Client: The target is a STAS/SEC14 domain-containing protein from Adhaeribacter: MEEVYFKEDYLTLYYNRQNKTARAVWNGFLSGETLRHAIEQCNQLLDEEKPTNWLADNRKMKAIRQKDQVWIQANMIPKIVASSLRKMATLVSEDIFNRMAIENLFVKANDLIKFDHQYFKNEKAATQWLEEKHSIPS

The starting design is a 71-residue minibinder: SLKEKIEKYYRRAQERFGTDEEEIEEEIAELEGMSQEELAEKLKSAYIAAYDEYTEEADEEVDELLEEEEQ

Here is the predicted structure of the unmutated complex.
Amino acid sequence: MEEVYFKEDYLTLYYNRQNKTARAVWNGFLSGETLRHAIEQCNQLLDEEKPTNWLADNRKMKAIRQKDQVWIQANMIPKIVASSLRKMATLVSEDIFNRMAIENLFVKANDLIKFDHQYFKNEKAATQWLEEKHSIPS
Amino acid sequence: SLKEKIEKYYRRAQERFGTDEEEIEEEIAELEGMSQEELAEKLKSAYIAAYDEYTEEADEEVDELLEEEEQ
């Protein structure tokens, strides 16, 4: 059973303690202090619950300003890299500029990431992949 | 038109980020089927992505472009 960890118009965070899966559902344009607050909630969940799986649902998230991407690079990416995560599934945004921003952040972090990270267009596929117990060649 | 403005900002973002040209062309082609409201949202997103260092003037310009084109 998923519990709601944080809920606003721009981000709903769910956590399932039984399978240690966080699900982040992003919505719309976020910038500045609102974005920072949302990211701080994600970082708090990473620290407190130490999830092994993360489903980043970016489908409805829009473009992120470049200076906000710089902030994310400095303040969220290190937390993800140092986290308990073993798998991260990203449901790609319908917005190409969000996809570009997210891909760029992870390309820059690629040498540091120890978990499996994959992109999906389909939620069912992402969820099924997160639930797999064995590493299955794609 | 909104499509022409959106395409302009897609090209600028591509140049700044080195995004795959094929992916950008697919996005531009998809604009043909969009409503005026969808195009306005794409304009905002494309404009935001096109700049490396975002300023208050750019925020104001995006808002003005969206207001001008939402008629």

Where do they meet?

Consultant: At a target site combining hydrophobic side chains (F29, I96, F97, M100) with charged ones (K62, R65, K67, D95, R99). All structures and binding effects discussed here are computed, not measured.

Client: Binder Y54, in a loop, rests against target R65. What does Y54R do?

Consultant: The variant ranks about the same, so the start remains the working design. Arginine still touches R65, and that contact may offset the repulsion between like charges.

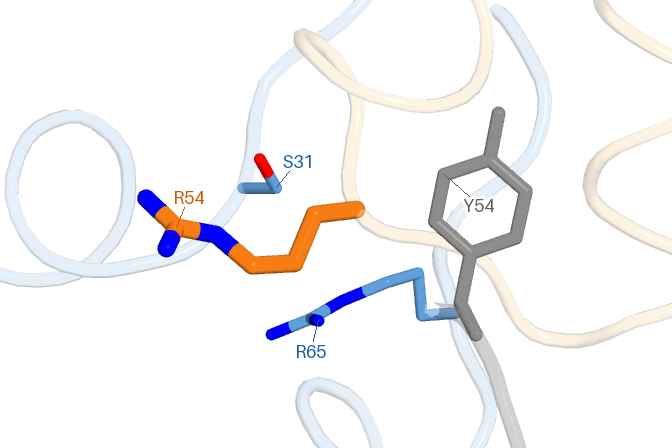
Y54R near target S31 and R65, with the old side chain gray, the new one orange and target residues blue. Only one of the repeated predictions is pictured each time, with dashes for its possible hydrogen bonds; the text goes by what most predictions agree on, which may be fewer bonds.

Client: And Y54D, replacing that same tyrosine beside R65?

Consultant: It ranks higher and becomes the working design. Aspartate only grazes target S31 and R65, so the gain may reflect general attraction to the arginine more than close fit.

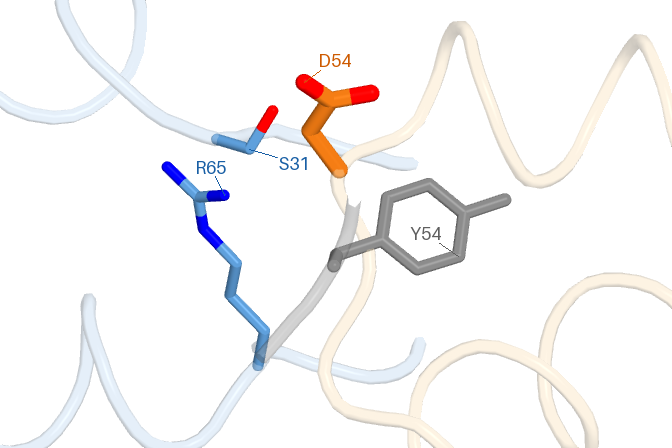
Y54D with target S31 and R65.

Client: Binder S45, in helix 3, touches target F29 and hydrogen-bonds to D95. What about S45Q?

Consultant: It ranks far lower and is dropped. No reliable bound arrangement emerges, so any explanation is tentative, but glutamine may be too long for the space.

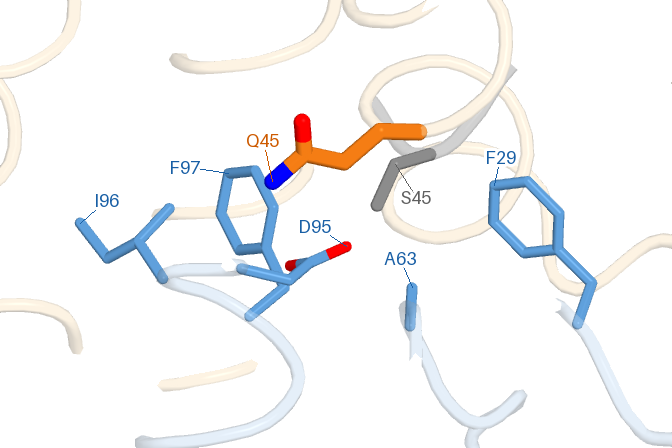
S45Q with target F29, A63, D95 and F97.

Client: In helix 4, binder T55 lies against target F29. How does T55Y fare?

Consultant: It is expected to reduce affinity, so threonine stays. Tyrosine still meets F29. Binder D54 gains a salt bridge to target R65, while binder E41 loses one to K62. That trade doesn't clearly explain the decline.

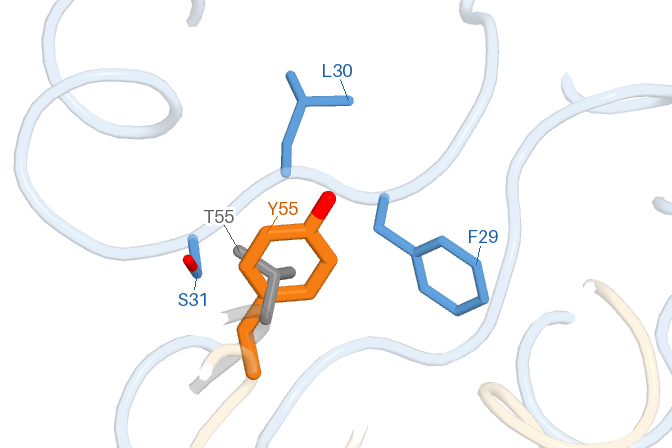
T55Y with target F29, L30 and S31.

Client: Binder E23, in helix 2, contacts target I96 and forms a salt bridge with R99. What happens with E23D?

Consultant: The variant ranks lower and is set aside. Aspartate only brushes I96, and both the R99 bridge and the binder's E41 bridge disappear. The charge is unchanged, but the shorter side chain probably lacks the reach.

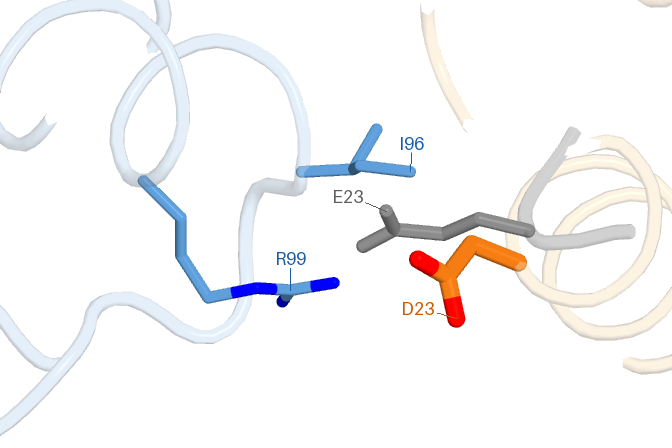
E23D with target I96 and R99.

Client: One turn along, binder E27 also touches I96 and pairs with R99. What of E27Q?

Consultant: Affinity is expected to fall, so E27 remains. Neutral glutamine keeps the I96 contact but cannot form the salt bridge, the likely cost. Elsewhere in the binder, T19 gains contact with I96, E41 loses its bridge and T55 leaves F29.

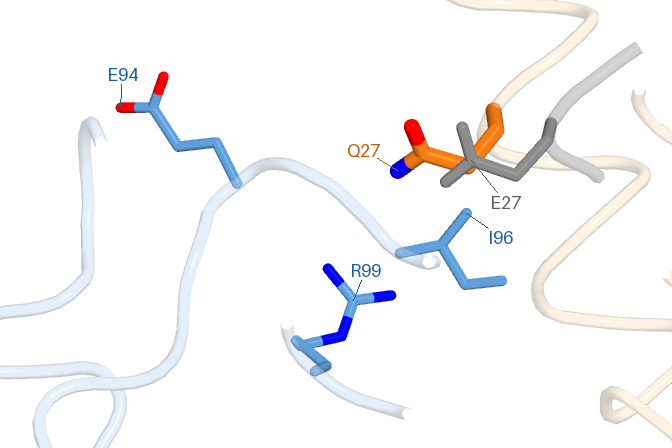
E27Q with target I96 and R99.

Client: Binder K44, in helix 3, leans on target F29. How does K44E compare?

Consultant: It ranks lower and isn't kept. Glutamate still touches F29, though binder I48 loses contact with target R65. Lysine's longer, positively charged side chain may suit the aromatic ring better.

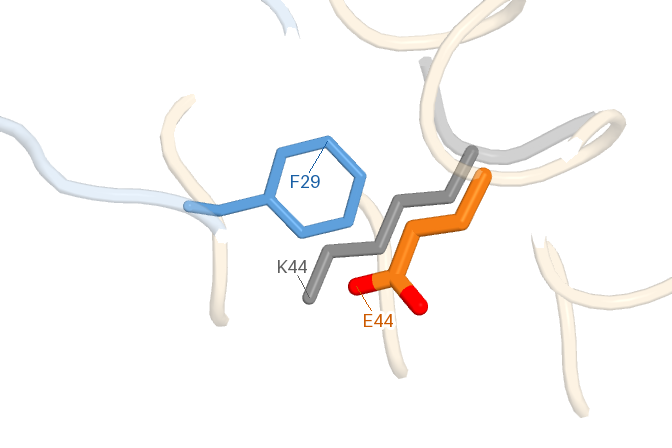
K44E with target F29.

Client: Binder A50, also in helix 3, has no consistent target contact. What does A50L do?

Consultant: It is expected to enhance affinity and joins the working design. Leucine reaches target F97, plausibly burying more hydrophobic surface. Other binder contacts shift too: Y10 meets I96, A13 meets M100, S45 trades F29 for F97, and D52 leaves R65.

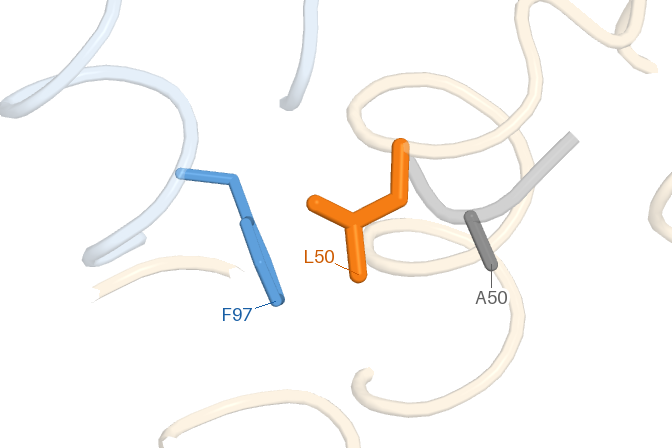
A50L with target F97.

Client: Binder D54 just skims target R65. What about D54A?

Consultant: That ranks far lower, so aspartate stays. Alanine makes no lasting contact, and the binder loses its E41 bridge and T55's contact with F29. Aspartate may supply attraction or help shape the loop, but its light touch doesn't explain so large a drop.

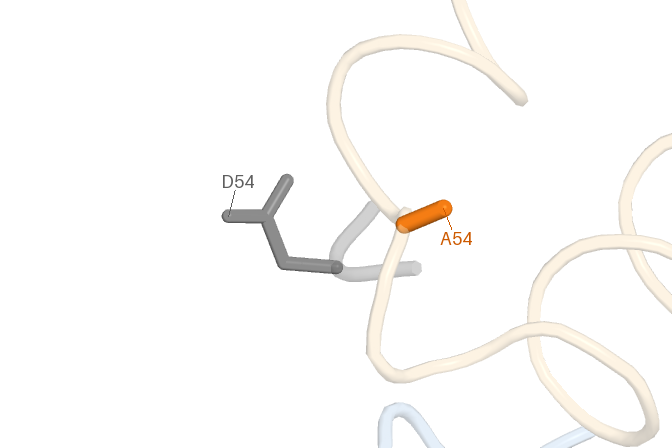
D54A, with no target residue close enough to be drawn.

Client: Binder S45 now touches target F97 and still bonds to D95. And S45T?

Consultant: It is expected to reduce affinity sharply and is discarded. Threonine touches target F29, A63 and D95, but the hydrogen bond is gone. The E41 bridge also breaks, and binder I48 leaves target I64. The extra methyl probably crowds the hydroxyl out of position.

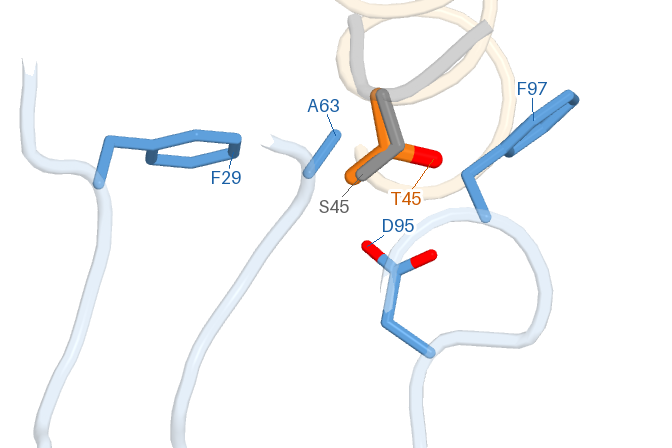
S45T with target F29, A63, D95 and F97.

Client: What if E27L replaces the binder glutamate that meets I96 and R99?

Consultant: The variant ranks lower, and the working design stands. Leucine touches I96 but cannot pair with R99, and binder S45 loses F97. As with glutamine, contact alone seems not to replace the charge.

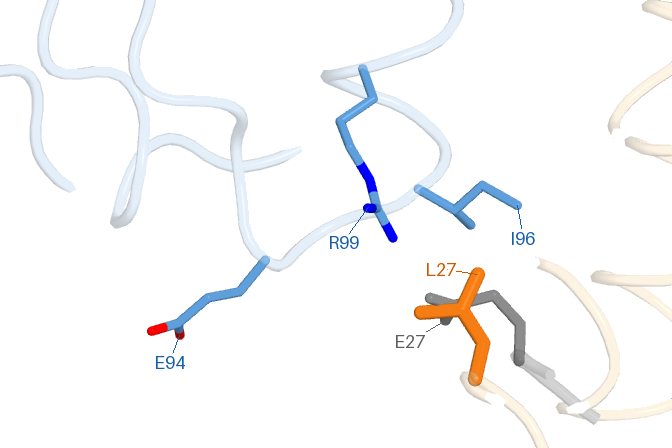
E27L with target I96 and R99.

Client: Binder loop residue D52 hydrogen-bonds to the backbone of target Q66 and K67, and also touches K67 and forms a salt bridge with it. How does D52H do?

Consultant: It ranks far lower and is left out. Histidine touches Q66 and retains that backbone bond, but every K67 interaction vanishes. Binder S45 shifts from F97 toward F29 and A63, while A13 and I48 lose contacts. A compact carboxylate probably suits this spot by serving both backbone and lysine.

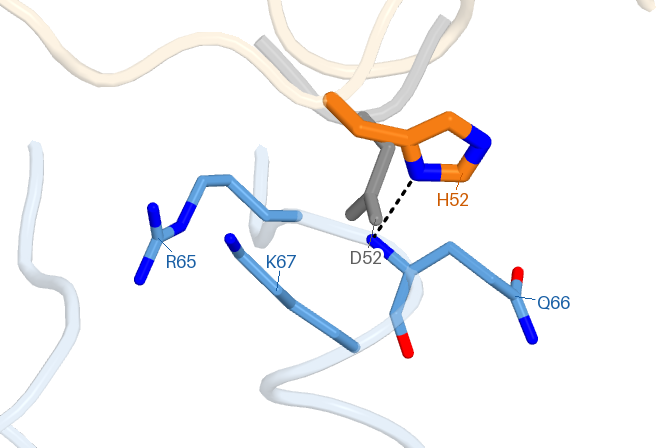
D52H with target R65, Q66 and K67.

Client: In helix 1, binder Y9 makes only glancing contact with target F97. What comes of Y9T?

Consultant: It is expected to reduce affinity, so Y9 is retained. Threonine's contact is similarly faint and doesn't explain the result. Binder S45 moves from F97 to F29, E41 loses its bridge and I48 leaves I64, so tyrosine may support the binder's shape.

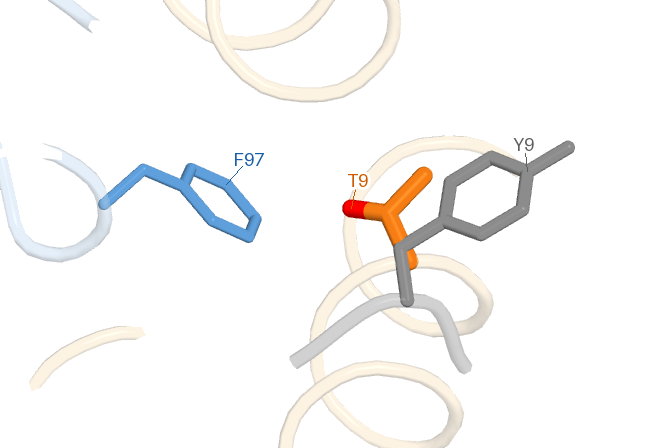
Y9T with target F97.

Client: And S45I, in place of the binder serine that bonds to D95 and touches F97?

Consultant: This ranks far lower, and serine stays. Isoleucine contacts target F29, D95 and F97 without the hydrogen bond. Binder I48 loses A63 and I64, and the E41 bridge goes. All three larger replacements suggest a tight space suited to a small hydroxyl.

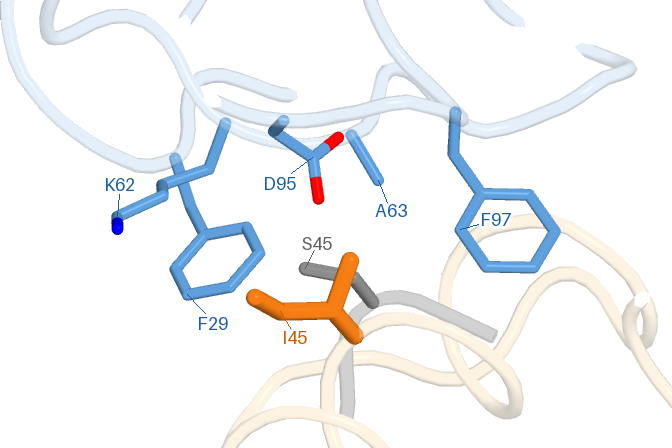
S45I with target F29, A63, D95 and F97.

Client: Binder A49, in helix 3, sits against target F97. What does A49L do?

Consultant: It ranks higher and is carried forward. Leucine touches both F97 and M100, probably filling hydrophobic space that alanine leaves open. Binder L50 loses its own F97 contact.

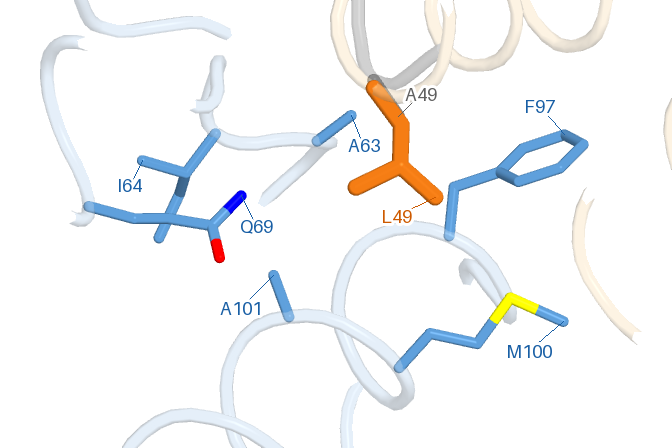
A49L with target F97, M100 and A101.

Client: In binder helix 1, A13 touches target F97 and M100, while F17 touches M100 and N104. What about A13G+F17Y?

Consultant: Together they are expected to enhance affinity, and both enter the working design. G13 only grazes M100, while Y17 keeps the M100 and N104 contacts. Glycine might make room, or tyrosine's hydroxyl might suit the polar surroundings, but neither change can be credited alone.

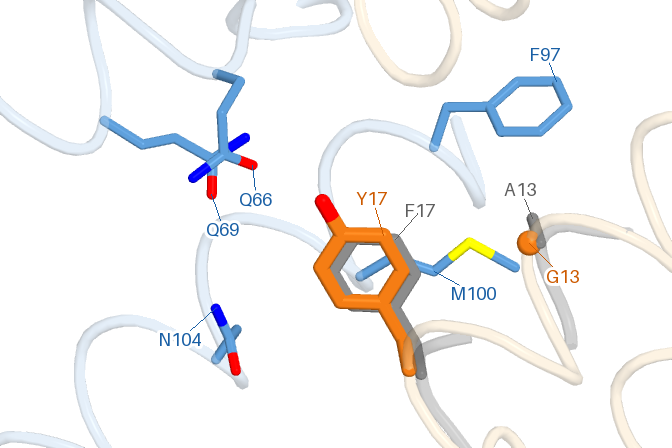
A13G+F17Y with target Q66, F97, M100 and N104.

Client: Which design is best overall?

Consultant: The one carrying A13G+F17Y+A49L+A50L+Y54D. It ranks far higher than the start, with a confidently predicted interface.

Its sequence is: SLKEKIEKYYRRGQERYGTDEEEIEEEIAELEGMSQEELAEKLKSAYILLYDEDTEEADEEVDELLEEEEQ

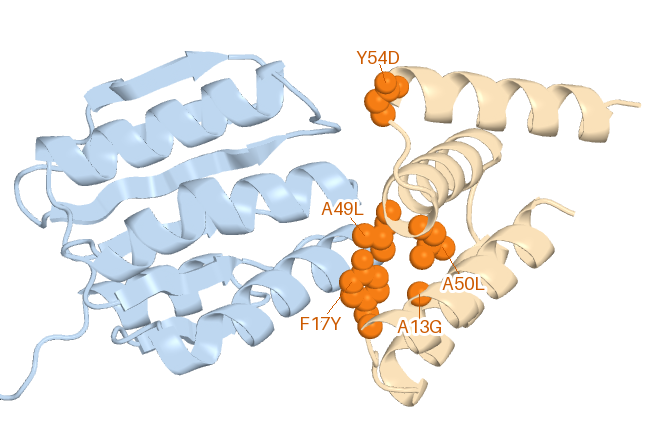
The final complex, with the target pale blue, the binder pale orange and the side chains that differ from the start as orange spheres.

Client: So what does this target want from a binder?

Consultant: The predictions favor hydrophobic cover for target I96, F97 and M100, supplied by binder Y10, A46, L49 and Y17, the last introduced alongside G13. Leucine is also favored at binder position 50, though it ends without direct contact. Binder K44, I48 and T55 cover target F29, with I48 extending along A63 to R65.

Around that core, they favor acidic binder residues facing the target's positive charges: glutamates at 23 and 27 for R99, aspartate at 52 for K67 and nearby backbone, and aspartate at 54 near R65. Binder E41 pairs with K62, though no variant changes it directly. Position 45 favors a small serine bonding to D95.

Above all, the predictions argue against enlarging binder S45 or swapping D52 for histidine or D54 for alanine. They also disfavor shortening E23, neutralizing E27, reversing the charge at K44, shrinking Y9 or putting tyrosine at 55.